# Fitting a minibinder to a mitomycin resistance protein

The surface this binder covers on the bacterial mitomycin resistance protein is a mix of oily and charged ground. Two adjacent tryptophans and a pair of cysteines supply much of the nonpolar area, with an aspartate, several basic side chains and a stretch of exposed loop backbone around them. The binder is a helical miniprotein of 64 residues.

Target sequence: MPVAKPESRRLQDLVSVGPAIEAAFHELGIFEVKALIGQDADRLFKRLCQQRRERIDICCRDVFAAAIAQAEDPELPEEARQWWWWSRRRKANQA

Starting binder: SPLGNFYSKENLKLFREKFSEKEIKRFIEIFELESEEEAVRKYFFQAHAGSKKSLKEMIRLVLQ

Structure prediction before any mutation:
């Protein structure tokens, strides 16, 4: 009988997450995939902008959304793992 | 590492050197973008900030 599955993925194992995004997560105090569960992409993006005191491309927020979704659902369909899928959803909600 | 300022005259030039007019139109269509400026921003954001796997997928979609 299998026990509850431990999280085996590293942050850069998530689709859309590269070294620069991992560094951003580390700055936000997020060091593992499990820590993304329950996070809010807009809130994380706002905090990063405040901490770095610079303009950060909104696509960074879309990567955060993709990462959170993958952390919360290891079976997430491939299309929703790509940050540009979340970019389109964000734009649709703003229309 | 920079996560912003991906649109510039230099990046527009590099983008047009990398992609043909046909490929740029396809980029705009596939990603449902409003302009070439947006395509430049998204491409260079992906190239500098995104994962290698996602970069390959983006290019594959543009080139077929």
């Amino acid at each position: 009988m299998p026990v509850a599955k431990p999280e085996s993925r590293r942050l850069q194992d998530l689709v859309s997450v590269g070294p620069a995004i991992e560094a951003a997560f580390h700055e936000l105090g997020i060091f593992e995939v499990k820590a993304l569960i329950g996070q809010d992409a807009d809130r994380l993006f706002k905090r990063l902008c405040q901490q770095r005191r610079e303009r950060i491309d909104i696509c960074c927020r879309d990567v955060f959304a993709a990462a959170i979704a993958q952390a919360e659902d290891p079976e997430l369909p491939e299309e929703a793992r790509q940050w540009w899928w979340w970019s389109r959803r964000r734009k649709a909600n703003q229309a | 590492s920079p996560l912003g300022n991906f649109y510039s005259k230099e990046n527009l030039k590099l983008f047009r050197e990398k992609f043909s007019e046909k490929e740029i139109k396809r980029f705009i269509e596939i990603f449902e973008l409003e302009s070439e400026e947006e395509a430049v921003r998204k491409y260079f954001f992906q190239a500098h900030a995104g994962s290698k796997k996602s970069l390959k997928e983006m290019i594959r979609l543009v080139l077929q």

All structures and binding effects here are computed rather than measured, and they could be mistaken.

In the starting model, the binder's N-terminal loop lies along target R52, I56 and D57. Its third helix crosses target C59, C60 and W83, and its second and fourth helices meet target W84. Each mutant is built from the incumbent, the best design up to that point, and compared with it.

## F45->I

Is F45->I tolerated without loss of affinity? No, affinity is predicted to fall. In the binder's third helix, F45 spreads its ring over target C59, C60, V63 and W83. Isoleucine keeps C59 and picks up D57 but loses the rest, which suggests it is too short to cover this patch.

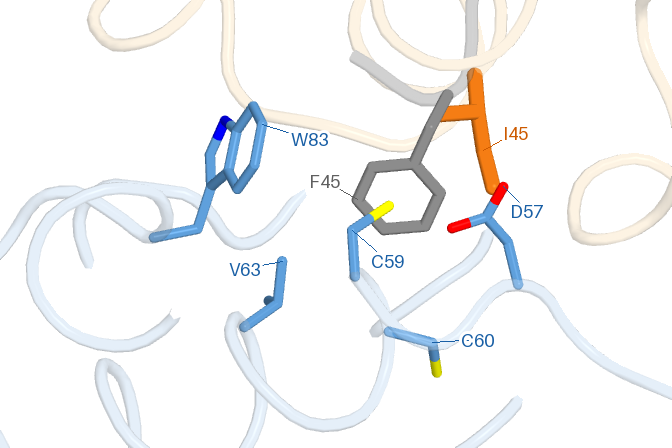
F45->I beside target D57, C59, C60, V63 and W83, with the old side chain gray, the new one orange and target residues blue. Here and below, any dashes link polar atoms that lie close in one sampled model; the text counts only contacts that most of the models share.

## S54->I

Would the S54->I mutant bind better or worse than the incumbent? Better, by prediction. Serine in the binder's fourth helix hydrogen bonds to target Q82 and the backbone of S16, and touches W84. Isoleucine gives up those bonds and rests against all three residues, so nonpolar coverage seems to be worth more here. Elsewhere, binder E32 and K42 gain salt bridges to target R88 and D57, respectively. This mutant becomes the incumbent.

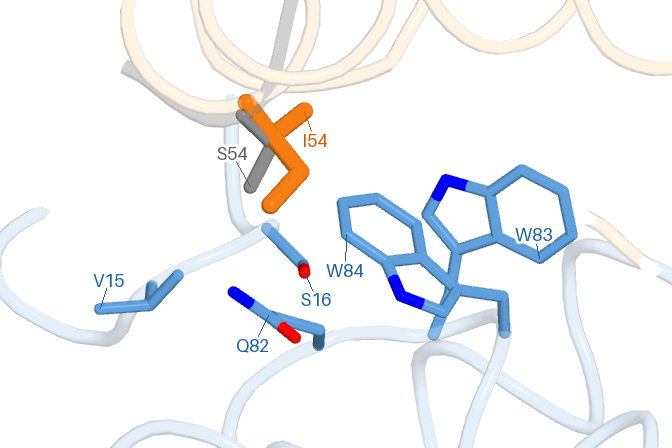
S54->I with target S16, Q82 and W84.

## L3->F

Up, down or flat: what does L3->F do to binding? Down, in the model. L3, in the binder's opening loop, nestles against target R52 and I56 and makes a backbone hydrogen bond with D57. Phenylalanine reaches further, adding target A20, I21, A24 and C60, but that bond disappears, as does the one from binder S1's backbone to target R52. The ring may win its extra contacts by displacing the loop.

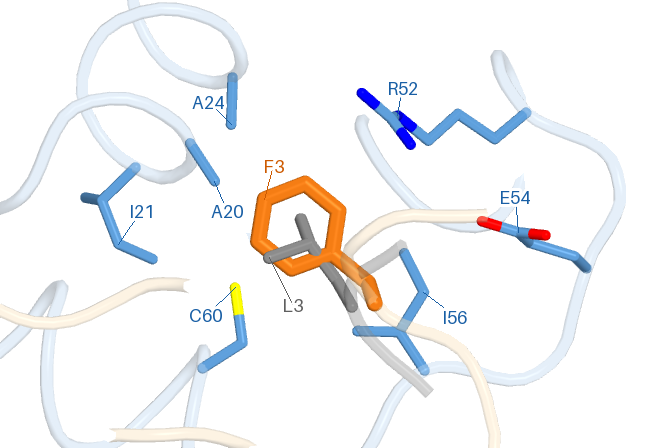
L3->F among target A20, I21, A24, R52, I56 and C60.

## E34->K

Is E34->K a good idea or a bad one for binding? A bad one, with a steep predicted drop. Neither residue at this binder loop position has a steady target contact, so there is no direct explanation. Binder E32 does lose its backbone bond to target K91, and binder R41 its salt bridge to target D57. Added positive charge may be unwelcome near the target's basic C-terminal helix.

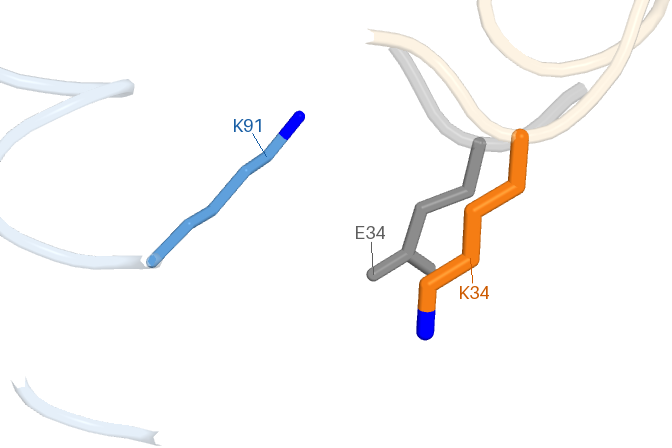
E34->K and target K91.

## F31->Y

Can the binder take F31->Y without losing affinity? No, the prediction is far worse. F31, in the binder's second helix, sits against target W83 and W84. The added hydroxyl might be hard to accommodate there, but the mutant's placement is too uncertain to say which contacts change.

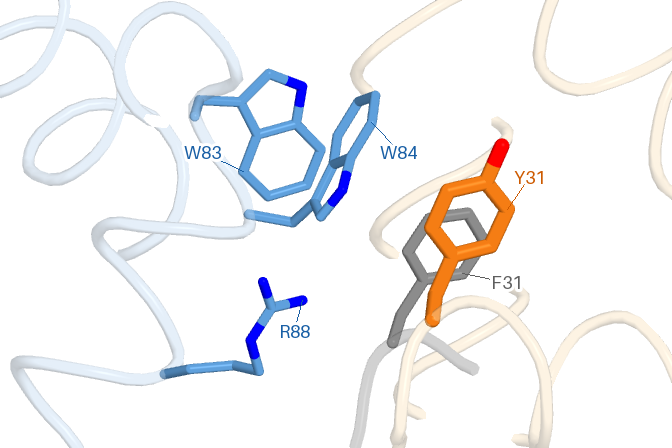
F31->Y near target W83, W84 and R88.

## F31->W

Does F31->W bind better or worse than the incumbent? Much worse, as modelled. Tryptophan still meets target W83 and W84, yet binder L3 comes away from target R52 and I56, and binder S1 loses its backbone bond to R52. Taken with the tyrosine result, this hints that there is little room for anything beyond phenylalanine.

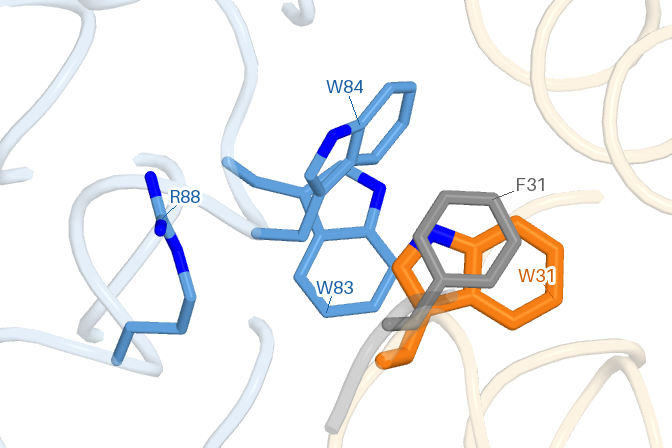
F31->W near target W83, W84 and R88.

## F45->L

Does F45->L send binding up, down or nowhere? The prediction is sharply down. In the current incumbent, binder F45 touches target I21, D57, C59 and C60. Leucine holds only D57 and C59, and binder A49 also parts from target I21. As with isoleucine, a greasy side chain seems insufficient without the ring's reach.

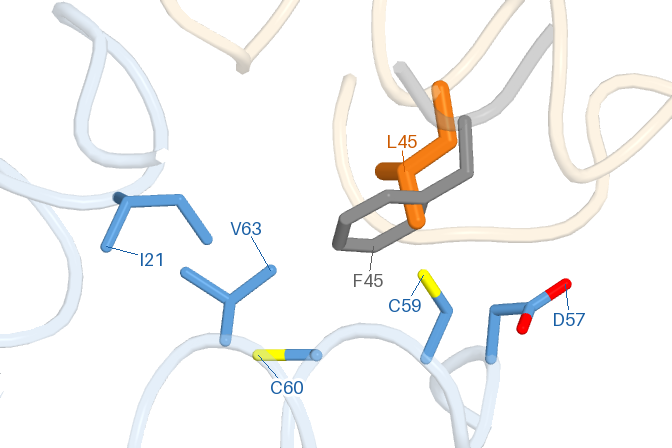
F45->L with target I21, D57, C59 and C60.

## K42->L

Good idea or bad: K42->L? Bad, as computed binding falls a long way. K42, in the binder's third helix, forms a salt bridge with target D57 and lies across C59 and W83. Leucine leaves both D57 and C59, contacting W83 and W84 instead, while binder F45 also loses target D57. This mutant alone cannot separate the effect of charge from that of shape.

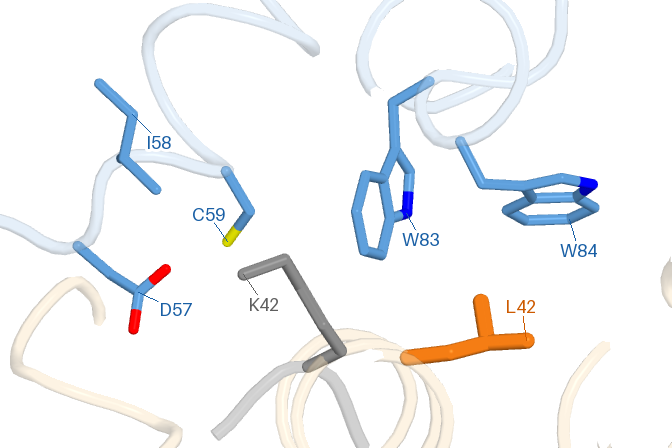
K42->L with target D57, C59, W83 and W84.

## E57->R

Does affinity survive E57->R? No, a large loss is predicted. Binder E57, in the fourth helix, leans on target W84. Arginine keeps that contact and adds a salt bridge to target E78, which looks attractive. Distant contacts lapse, including binder F45 with target I21, but the local chemistry does not explain the result.

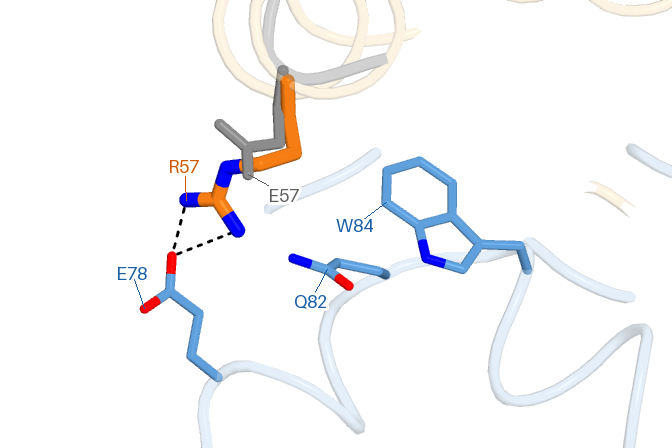
E57->R with target E78, Q82 and W84.

## I54->T

Is I54->T a better or worse binder than the incumbent? Worse, the model says. Threonine at binder position 54 restores the hydrogen bond that serine made to the backbone of target S16, but it loses isoleucine's contacts with Q82 and W84. Both small hydroxyl residues trail isoleucine, supporting the idea that this site rewards nonpolar bulk.

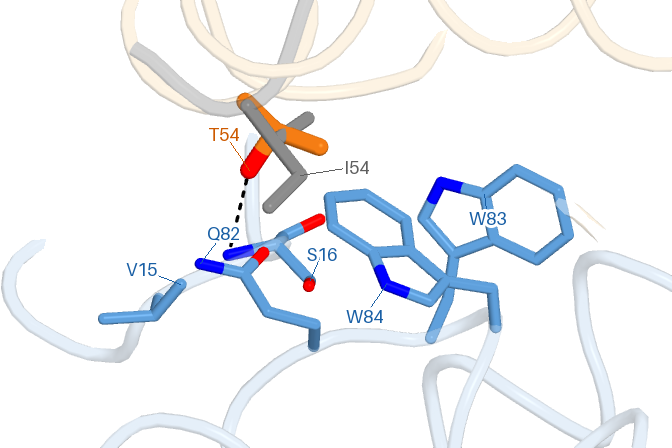
I54->T with target S16, Q82 and W84.

## Q46->W

Up, down or flat for Q46->W? Far down, by prediction. In the incumbent, Q46 of the binder's third helix touches target W83. Tryptophan extends that to S16, C59 and V63, but binder L3 loses target R52 and I56, and binder F45 loses target I21. So large a ring may prop the rest of the interface open.

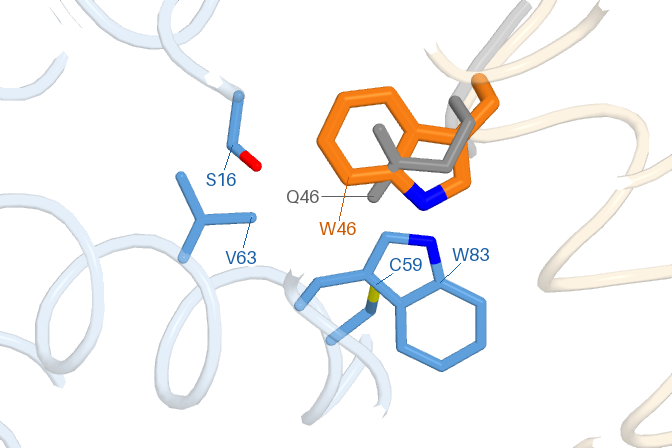
Q46->W with target S16, C59, V63 and W83.

## F45->M

Is F45->M a good move for binding? No, it brings a heavy predicted loss. Methionine retains target C59 and C60 but misses I21 and D57, and binder L3 slips off target R52 and I56. A flexible chain apparently replaces the broad, flat ring no better than the branched ones do.

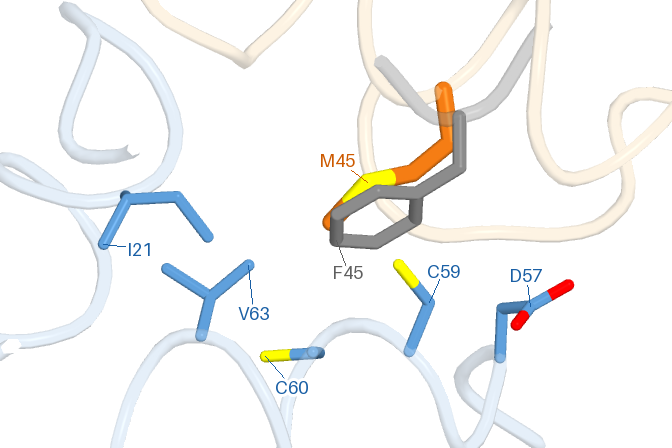
F45->M with target I21, D57, C59 and C60.

## Q46->I

Is Q46->I tolerated without loss of affinity? Yes, and predicted affinity even improves. Isoleucine keeps glutamine's contact with target W83 and adds C59, while binder S51 gains a backbone hydrogen bond with target S16. A compact nonpolar residue seems to fill this space without the disruption that tryptophan causes. The mutation joins S54->I in the incumbent.

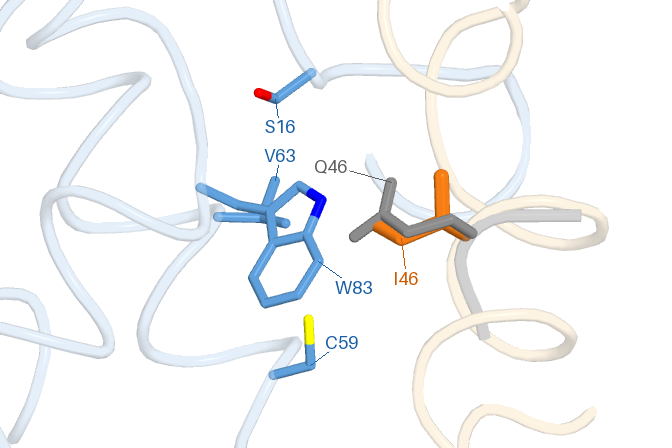
Q46->I with target S16, C59, V63 and W83.

## L3->A

Would L3->A bind better or worse than the incumbent? It is expected to bind much worse. Alanine touches only target E54, giving up leucine's contacts with R52 and I56 and the backbone bond with D57. Binder R41 also loses its salt bridge to target D57. A methyl group is probably too little to hold the loop in place.

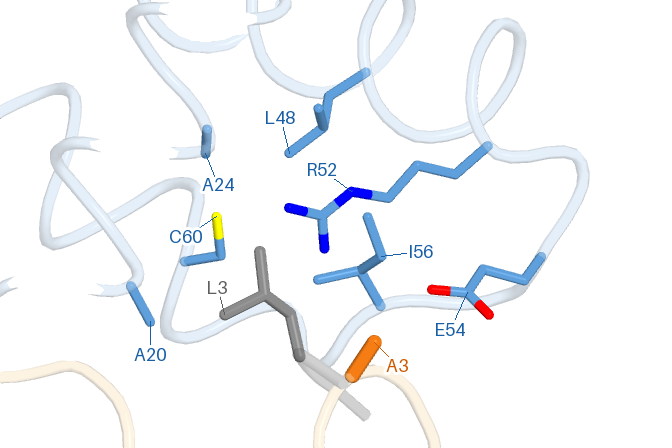
L3->A with target R52, E54 and I56.

## K42->V

Which way does K42->V move binding? Up, according to the model. Valine forfeits lysine's salt bridge with target D57 but stays against C59 and W83, with no other contacts changing. The bridge thus appears dispensable, at least with binder I46 in place. Leucine, tried before that mutation, lost target C59, so valine's compact shape may be what suits the site. K42->V is carried into the incumbent.

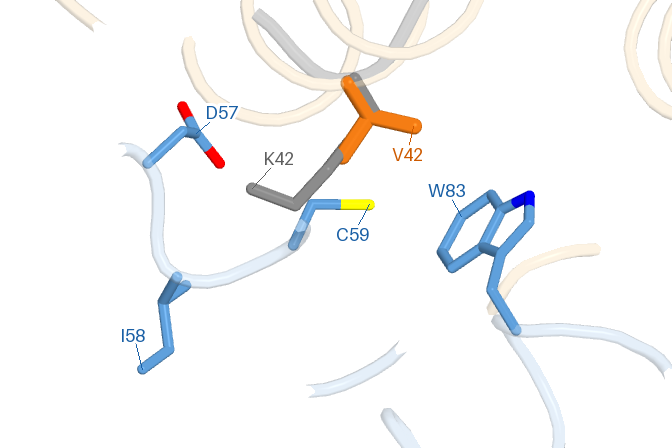
K42->V with target D57, C59 and W83.

## G50->K

G50->K: good or bad for binding? Bad, and the predicted decline is large. Binder G50 sits in a loop that just grazes the target from S16 to P19. Lysine contacts P19, while binder L3 loses target I56 and binder F31 loses target W83. This close approach may depend on glycine's small size or its backbone freedom.

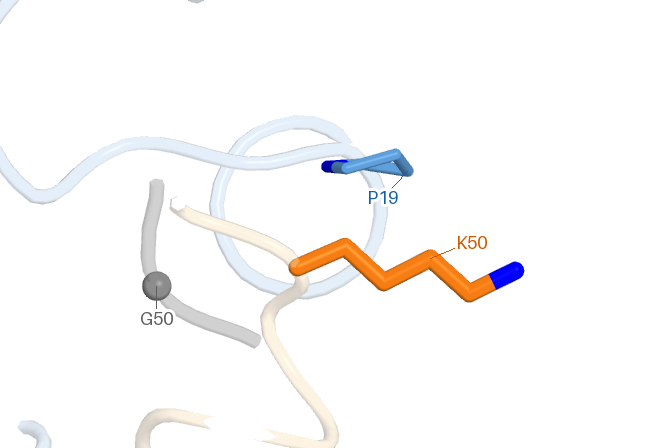
G50->K near target P19, with the old binder laid onto the new pose.

## A49->V

Does the binder keep its affinity with A49->V? No, modelled affinity drops. A49, in the binder's third helix, touches target I21 and forms a backbone hydrogen bond with G18. Valine adds target A20 but loses that bond, and nearby binder S51 loses its hold on target S16. The extra bulk probably pushes the two backbones apart.

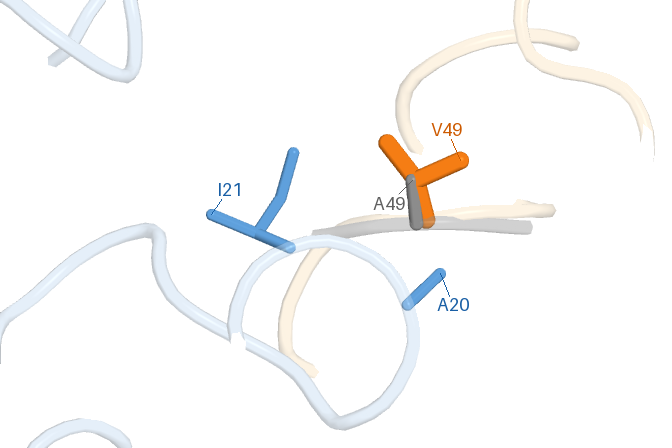
A49->V with target A20 and I21.

## L3->I

Better or worse than the incumbent with L3->I? Far worse, by prediction. Isoleucine touches target R52 and I56 just as leucine does, yet the backbone bond with D57 goes, along with the backbone bonds of binder S1 and S51. Every replacement tried at this position loses the D57 bond, suggesting that leucine's particular shape positions the loop to make it.

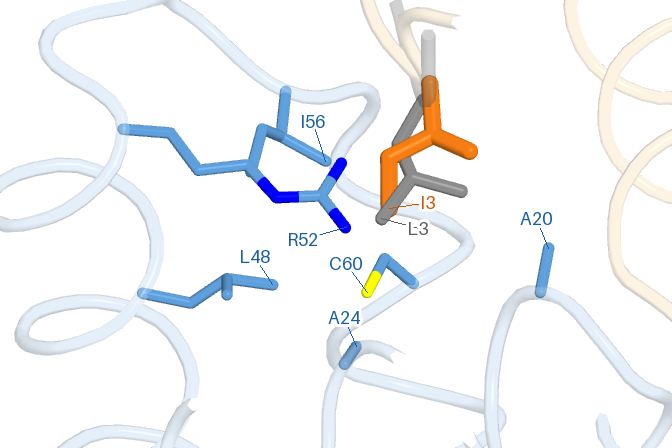
L3->I with target A20, A24, L48, R52, I56 and C60.

## S51->D

Up, down or flat for S51->D? Flat, with predicted binding about the same. In this binder loop, aspartate preserves serine's contact and backbone pairing with target S16, and adds a further hydrogen bond to the S16 backbone. That bond may only offset the cost of taking a charged group partly out of water. The incumbent keeps its serine.

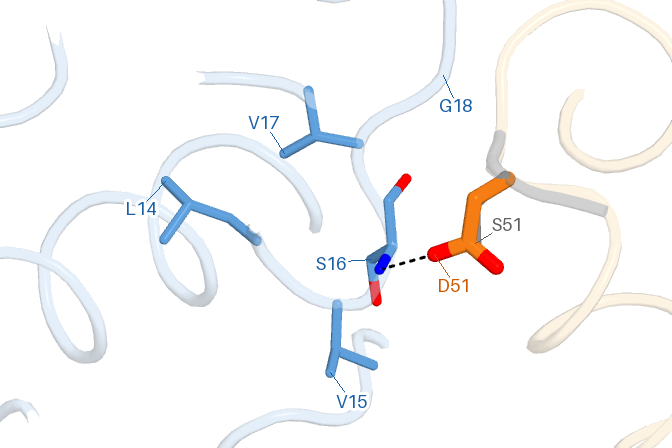
S51->D beside target V15, S16, V17 and G18.

## The resulting design

The best design carries K42->V/Q46->I/S54->I. It is predicted to bind far better than the starting binder, and its interface is modelled with confidence.

Final binder: SPLGNFYSKENLKLFREKFSEKEIKRFIEIFELESEEEAVRVYFFIAHAGSKKILKEMIRLVLQ

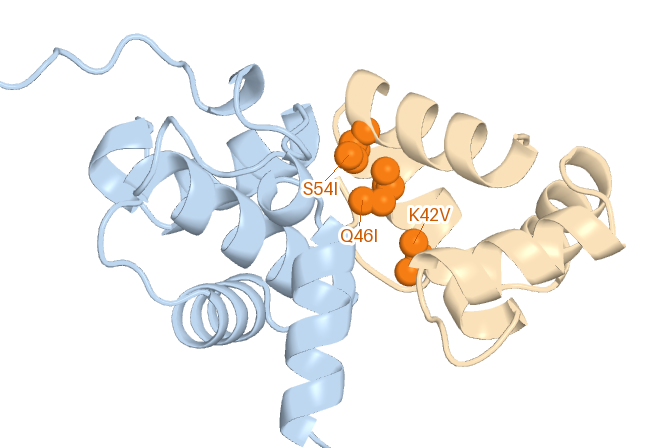
The whole final complex, with the target pale blue, the binder pale orange and the side chains that differ from the start as orange spheres.

## What this target wants

The predictions favor compact, branched nonpolar residues around the target's cysteines and tryptophans: valine at binder position 42 and isoleucine at 46 against target C59 and W83, and isoleucine at 54 against target S16, Q82 and W84. They also favor phenylalanine at binder 45, over target C59 and C60, and at binder 31, against the tryptophans. Binder M58 and L61 add cover on target W84, though neither is varied here.

Backbone hydrogen bonds appear to secure the edges. The models prefer leucine at binder 3, pairing with target D57, and alanine at binder 49, pairing with target G18. Glycine is favored next door at 50, while 51 accepts serine or aspartate. Binder E32, E38 and R41 supply salt bridges to target R88, K91 and D57, respectively.

The predictions argue against larger rings at binder 31 and 46, aliphatic substitutes at 45, leucine at 42, small polar residues at 54, and swapping the glutamates at 34 or 57 for positive charges. Above all, they discourage buying a new local contact at the expense of the fit elsewhere.